The target is a bacterial RNA pyrophosphohydrolase.

Target sequence: MEKPYRKNVGMVVFNARGEVLVGERTNFRGSWQFPQGGIDDGEEADSAAARELYEEVGVSNAKIVYEYPDWIRYDFPDTLPLNKHLRKFKGQTQKWFLLFWNGSAEDCQLDIHEREFEQVRFIPLRDCLSTVVSFKRDVYGRLVEAFEPIIRSYLDSERR

Starting nanobody, numbered sequentially like the target: EVQLLESGGGEVQPGGSLRLSCAASGFTISSSAMSWYRQAPGKQREWVSTIDFVGRINYAESVKGRFTISRDNAKNTLYLQMSSLRAEDTAVYYCAKGKYPLSGYRLSTVDYWGQGTLVTVKP

Structure prediction before any mutation:
Amino acid sequence: MEKPYRKNVGMVVFNARGEVLVGERTNFRGSWQFPQGGIDDGEEADSAAARELYEEVGVSNAKIVYEYPDWIRYDFPDTLPLNKHLRKFKGQTQKWFLLFWNGSAEDCQLDIHEREFEQVRFIPLRDCLSTVVSFKRDVYGRLVEAFEPIIRSYLDSERR
Amino acid sequence: EVQLLESGGGEVQPGGSLRLSCAASGFTISSSAMSWYRQAPGKQREWVSTIDFVGRINYAESVKGRFTISRDNAKNTLYLQMSSLRAEDTAVYYCAKGKYPLSGYRLSTVDYWGQGTLVTVKP
């Protein structure tokens, strides 16, 4: 039987300036990504998103404003070193959420749980394409195209 | 307390029209994604239409061109204008408030449901 995909959630967190939160992975210098994590058995995807965001960056008061309609899959490249739990999977199938949070990178707490990120930053959304590892670039391109106009509409509506 | 109260259901001949209303209280409908769902006897509840926080409207393919979703923010009321009704439109119609202001709707993202209003299209 072909290996299954690991169920996963991803979180694009934007601020009032329309910038998005990215983190540099502790074990992969120069590799920046959106917060993401596995969905536990029996856990709803939006509950997993809130839990993972808190665990990875210490943010508990972000508001989900949009759910990307499709699950997005990617395969692990053959050259990617995998830990014991990930080796049984072909790759990940991800549900993506867009969240508003008007805090700062300095307000994040990166050591609440096992540390995933060495540092975090808010960057322009399109800049994530130049910083993400190549095998995730197509996923991130779809997210940028879908989320950019939604972020703009949300922030325009909030200004009233 | 959030409440959703549907009305306007009833019996109609094929090709006829009905207008459903959903009076909302406990929140402002213009701040939410609001949807209509329907459930025919023996079937699962299915999505019909959504109007979201910024006013984007989407329809299920089966009702496109025949149904119109709208809202009256002053009355805090959601509407579904149904026309060219067919026997397969017979169902209990539910008003729904979504968890997220801008999402397209999935059943799992519904926050609150109304009690429903029955629409019967005579064979």
């Amino acid at each position: 039987m072909e290996k299954p995909y690991r169920k996963n959630v991803g979180m694009v967190v934007f601020n009032a300036r329309g910038e998005v939160l990215v983190g540099e992975r502790t074990n992969f210098r120069g590799s920046w990504q959106f917060p993401q994590g596995g969905i536990d058995d029996g856990e709803e995807a939006d509950s997993a998103a809130a839990r993972e965001l808190y665990e990875e960056v210490g943010v508990s008061n972000a508001k989900i404003v949009y759910e990307y309609p499709d699950w997005i899959r990617y395969d692990f490249p053959d050259t990617l070193p995998l830990n014991k739990h990930l080796r049984k999977f072909k790759g990940q199938t991800q549900k993506w959420f867009l969240l508003f949070w008007n805090g700062s990178a300095e307000d994040c707490q990166l050591d609440i749980h096992e540390r995933e990120f060495e540092q975090v930053r808010f960057i322009p959304l399109r800049d994530c394409l130049s910083t993400v590892v190549s095998f995730k670039r197509d996923v991130y391109g779809r997210l940028v195209e879908a989320f950019e106009p939604i972020i703009r509409s949300y922030l325009d509506s909030e200004r009233r | 307390e959030v409440q959703l109260l549907e009305s306007g259901g009833g019996e109609v001949q094929p090709g006829g029209s009905l207008r459903l209303s959903c009076a909302a209280s406990g929140f402002t409908i213009s701040s939410s994604a609001m949807s209509w769902y329907r459930q025919a006897p023996g079937k699962q509840r299915e999505w019909v239409s959504t109007i979201d926080f910024v006013g984007r409207i989407n329809y299920a393919e089966s009702v496109k061109g025949r149904f119109t979703i709208s809202r009256d923010n002053a009355k805090n009321t959601l509407y579904l204008q149904m026309s060219s009704l067919r026997a397969e439109d017979t169902a209990v119609y539910y008003c729904a408030k979504g968890k997220y202001p801008l999402s397209g709707y999935r059943l799992s993202t519904v926050d609150y449901w109304g009690q429903g209003t029955l629409v019967t299209v005579k064979p």

Every structure and binding outcome here is a computed prediction rather than a measurement.

What does S103I do in the binder's CDR3 loop, where Ser103 hydrogen bonds to the backbone of target Glu67? The replacement is predicted to destabilize the complex, so the starting design remains the incumbent, the best so far. No reliable binding mode emerges. A bulky, branched side chain may be hard to fit so close to the target's strand.

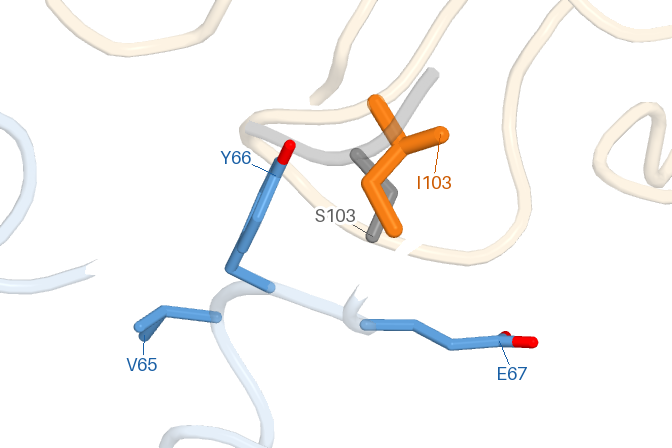
S103I beside target Val65, Tyr66 and Glu67, with the old side chain gray, the new one orange and the target's residues blue. These views use one predicted model apiece and draw its polar contacts as dashes; a bond that most other predictions lack is treated as absent in the text.

How does S103P fare, putting proline in place of the same serine and its bond to target Glu67? It too is predicted to destabilize the complex, and the binder cannot be placed with confidence. Proline restricts the backbone and has no amide hydrogen to donate, either of which could matter next to a strand.

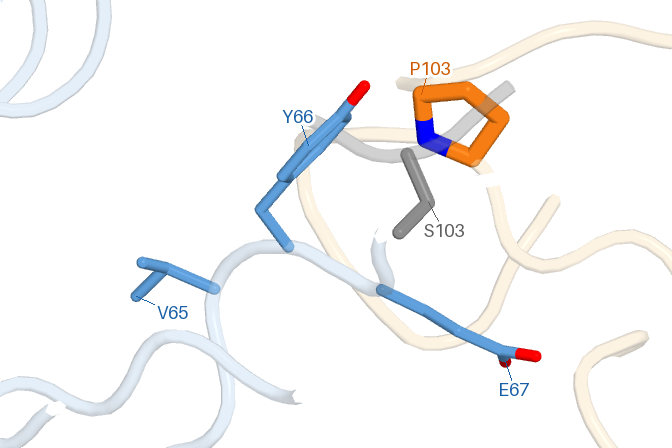
S103P with target Val65, Tyr66 and Glu67.

What follows from R56Y in CDR2, where the binder's Arg56 only grazes target Ile150? The prediction is a less stable complex, and arginine stays. The variant has no dependable pose, and so faint an original contact does not explain the loss.

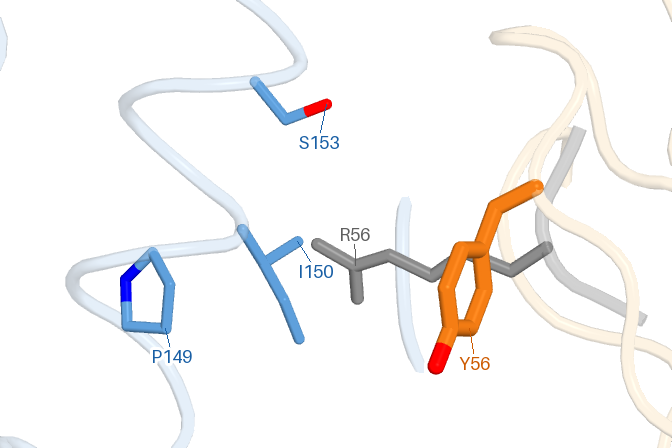
R56Y near target Pro149, Ile150 and Ser153.

The binder's Lys99, in CDR3, forms a salt bridge with target Asp46, so what happens with K99Q? This trial is predicted to destabilize the complex and leaves the binding geometry uncertain. Glutamine is polar but neutral, which suggests that the positive charge is useful opposite the aspartate.

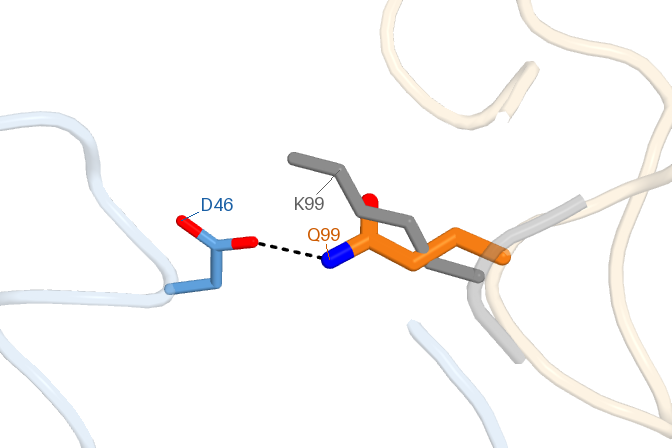
K99Q with target Asp46.

What about L102F? In CDR3, Leu102 makes a backbone hydrogen bond with target Val65 and rests against target Tyr66 and Tyr154. Phenylalanine is predicted to stabilize the complex, and this variant becomes the incumbent. Phe102 keeps those contacts and adds packing against target Val65, Ile150 and Ser153. The larger ring probably fills more of the mostly hydrophobic space between the target's strand and helix.

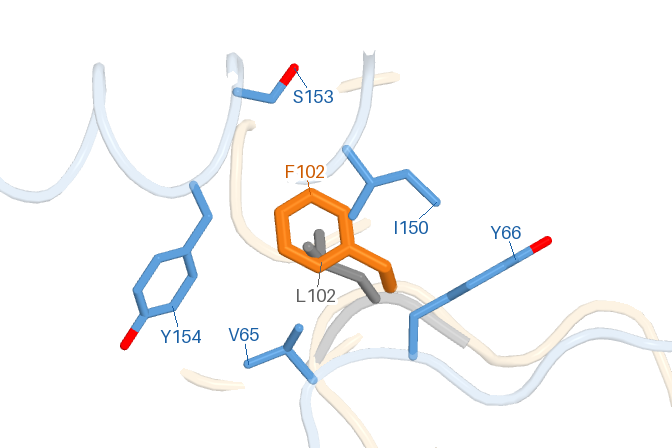
L102F among target Val65, Tyr66, Ile150, Ser153 and Tyr154.

How does the new incumbent respond to Y100V? Its Tyr100 hydrogen bonds to target Asp46 and lies against target Ile64, Val65 and Glu67. A large destabilization is predicted, with no trustworthy pose, so tyrosine is kept. Valine has neither the hydroxyl nor the reach of the ring, and likely gives up both polar bonding and packing.

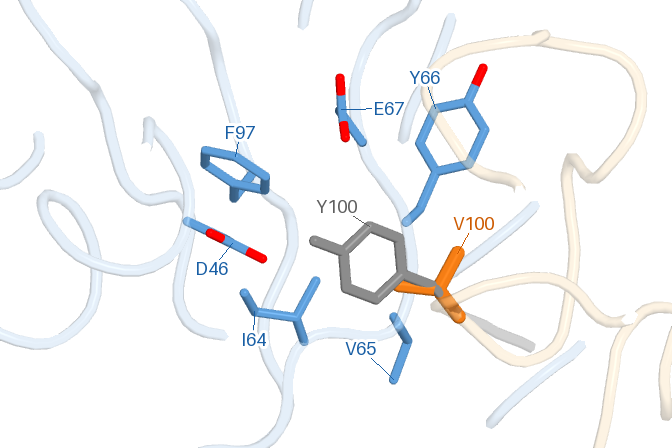
Y100V laid onto the earlier design's pose, with target Asp46, Ile64, Val65, Tyr66, Glu67 and Phe97.

What does F102D do where the binder's ring meets target Val65, Tyr66, Ile150, Ser153 and Tyr154? It is predicted to destabilize the complex severely, and no convincing arrangement is found. Burying a short, charged side chain among largely nonpolar neighbors would probably cost hydration while returning little packing.

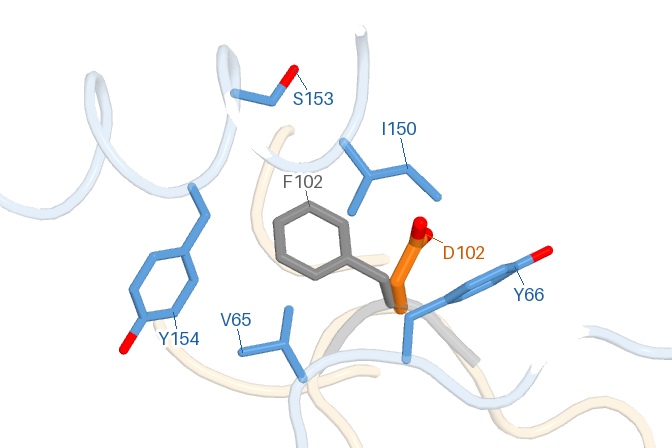
F102D with target Val65, Tyr66, Ile150, Ser153 and Tyr154.

What if S103G removes the binder side chain that bonds to the backbone of target Glu67? The replacement is predicted to stabilize the complex and joins L102F in the incumbent. Gly103 only brushes target Tyr66, so new contacts do not account for the gain. Taken with isoleucine and proline, the result suggests that small size or backbone freedom matters more here than serine's hydrogen bond.

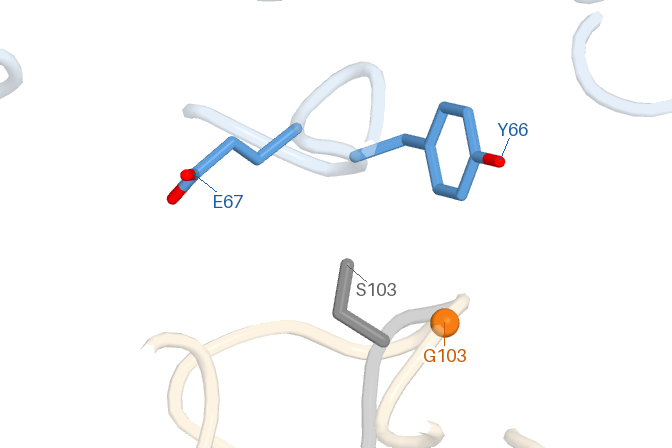
S103G beside target Tyr66 and Glu67.

What comes of S31R in CDR1, where the binder's Ser31 has no consistent contact with the target? The complex is predicted to be strongly destabilized, and serine stays. With no reliable pose for the variant, the contacts offer no explanation.

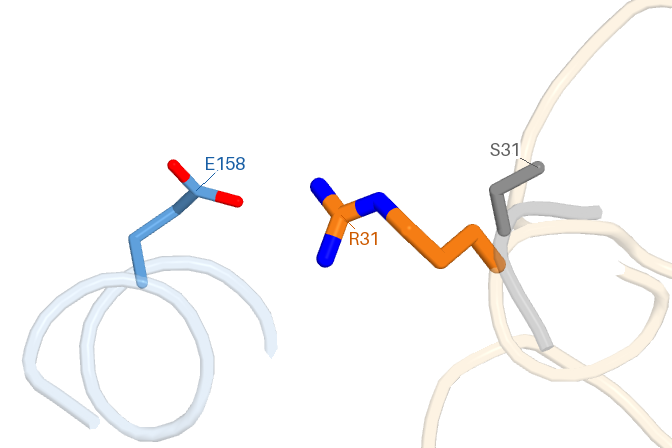
S31R with target Glu158.

How does R56S turn out, given that the incumbent's Arg56 lightly touches target Pro149, Ile150 and Ser153? Destabilization is predicted, and the incumbent stands. Ser56 makes no lasting contact with the target. Since tyrosine also loses here, arginine's flexible reach or its charge may contribute more than its light contacts imply.

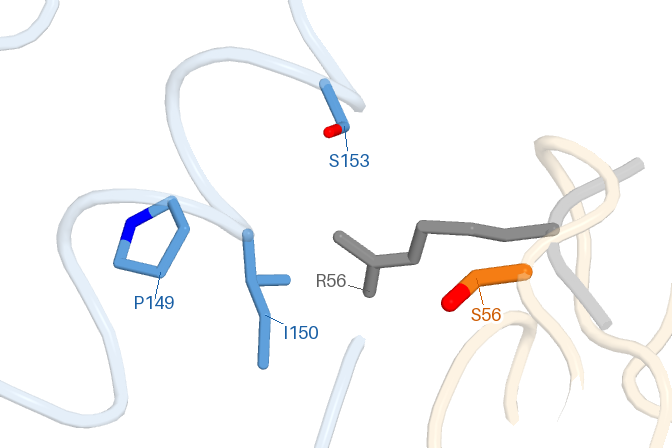
R56S near target Pro149, Ile150 and Ser153.

What is the effect of R106S in CDR3, where Arg106 leans on target Pro69 and forms a salt bridge with target Asp70? It is predicted to stabilize the complex greatly and is carried forward with L102F and S103G. Ser106 hydrogen bonds to target Glu67 through both side chain and backbone. The binder's Gly103 gains a backbone bond to that same residue, while its Tyr105 settles against target Tyr66 and its Arg56 against target Ile150. Packing is lost between binder Val54 and target Ser153, and between binder Tyr100 and target Glu67. The smaller residue plausibly lets CDR3 lie closer along the strand, outweighing the salt bridge.

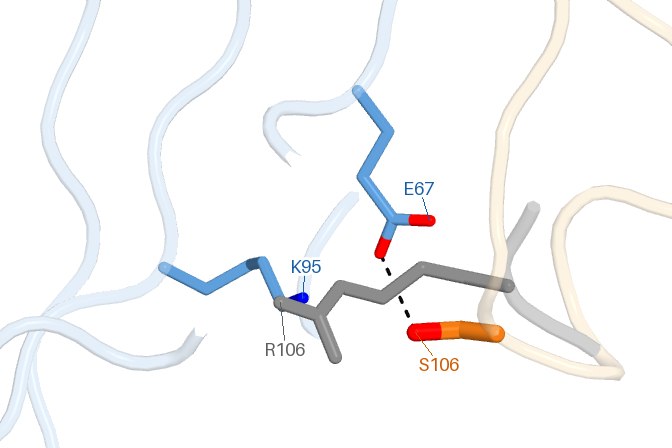
R106S with target Glu67 and Lys95, the old binder laid onto the new pose.

What happens when F102V puts a smaller hydrophobic residue where the binder's ring spans target Val65, Tyr66, Ile150, Ser153 and Tyr154? The prediction is a far less stable complex. Val102 keeps the backbone bond to target Val65, but its packing shrinks to target Tyr66 and Ile150. The binder shifts and, despite some new contacts, loses the hydrogen bonds from its Gly103 to target Glu67 and its Tyr105 to target Tyr66. Valine seems too short to fill this space.

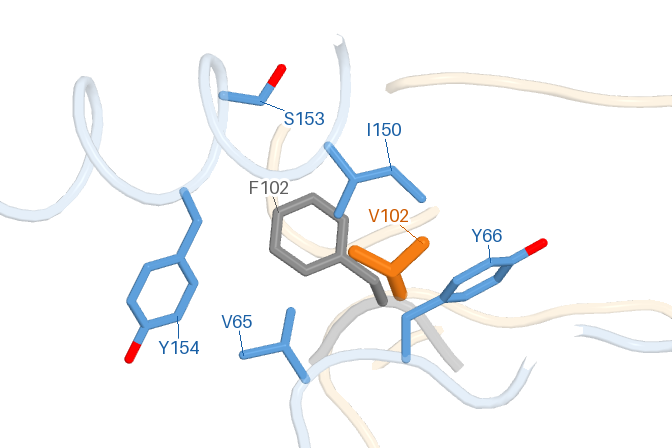
F102V among target Val65, Tyr66, Ile150, Ser153 and Tyr154.

How does P101D fare in CDR3, where Pro101 sits against target Val65? It is predicted to destabilize the complex sharply, so proline remains. Asp101 still touches target Val65, adds a backbone bond to it, and forms salt bridges with target Lys63 and Arg159. Yet the pose moves: binder Gly103 loses its bond to target Glu67, and binder Tyr105 loses its hold on target Tyr66. The new charge pairs apparently cannot make up for disturbing the rest of the loop.

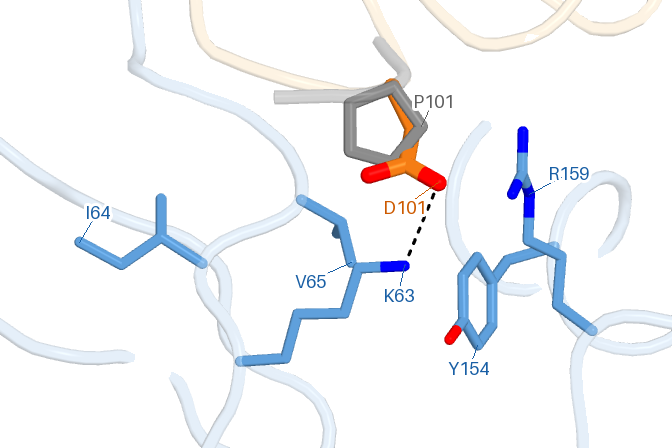
P101D with target Lys63, Ile64, Val65, Tyr154 and Arg159.

And P101Y, which puts an aromatic ring in place of that proline against target Val65? Again a large destabilization is predicted. Tyr101 lies against target Tyr154 instead. Some contacts form elsewhere, but binder Gly103 and Tyr105 lose the same hydrogen bonds, and binder Arg56 no longer packs with target Ile150. That two such different residues break the same bonds suggests that proline's rigidity helps shape the loop.

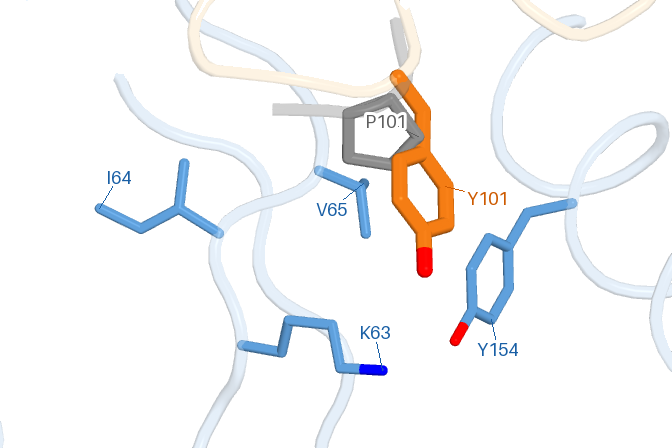
P101Y with target Lys63, Ile64, Val65 and Tyr154.

What does F102L do, restoring the original leucine where the incumbent's ring contacts target Val65, Tyr66, Ile150, Ser153 and Tyr154? The reversal is predicted to destabilize the complex greatly, and phenylalanine is retained. No dependable pose results. The replacements at binder positions 103 and 106 seem not to have lessened the value of the ring's broad packing.

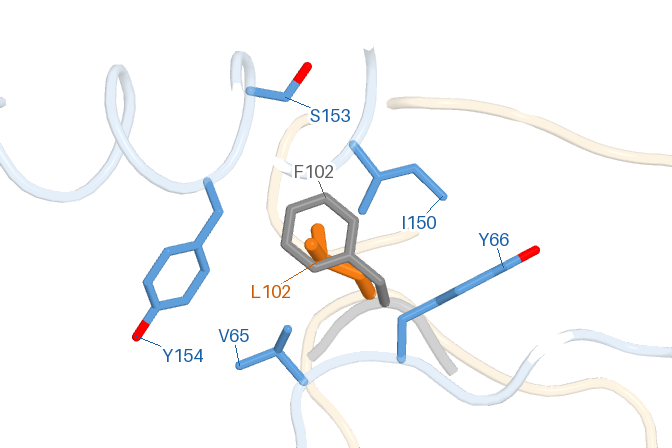
F102L among target Val65, Tyr66, Ile150, Ser153 and Tyr154.

The best design overall carries L102F, S103G and R106S. It is predicted to form a far more stable complex than the starting nanobody, and its interface is modelled with confidence.

Final sequence: EVQLLESGGGEVQPGGSLRLSCAASGFTISSSAMSWYRQAPGKQREWVSTIDFVGRINYAESVKGRFTISRDNAKNTLYLQMSSLRAEDTAVYYCAKGKYPFGGYSLSTVDYWGQGTLVTVKP

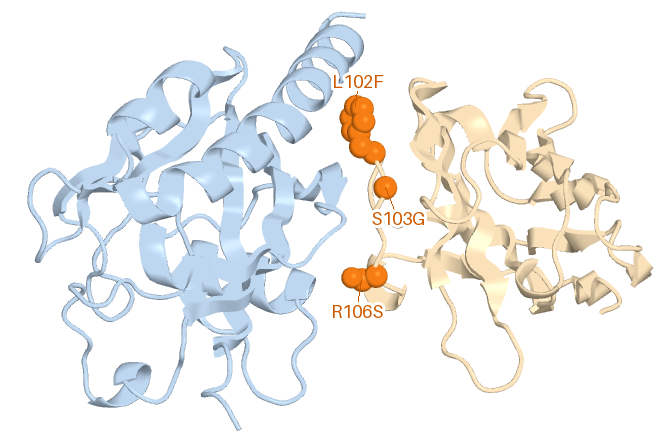
The whole final complex, with the target pale blue, the binder pale orange and the side chains that differ from the start as orange spheres.

Against this target, the predictions favor a CDR3 that lies along the target's strand from Ile64 to Glu67, with binder positions 102 and 103 pairing backbone to backbone with it. Among the residues tried in the binder, they favor phenylalanine at 102 to bridge strand and helix, glycine at 103, and a small, polar serine at 106 to bond with target Glu67. They also favor keeping the binder's Tyr100 for its packing and its bond to target Asp46, Pro101 probably for loop shape, and Lys99, Arg56 and Ser31, whose value the final contacts explain less well. Binder Tyr105 covers target Tyr66 through Pro69, although no trial tests it.

The changes to avoid in the binder, by these predictions, are smaller or charged residues at 102, bulky or rigid ones at 103, valine at 100, and a return to arginine at 106. Extra salt bridges are not favored when they come at the cost of the loop's fit along the strand.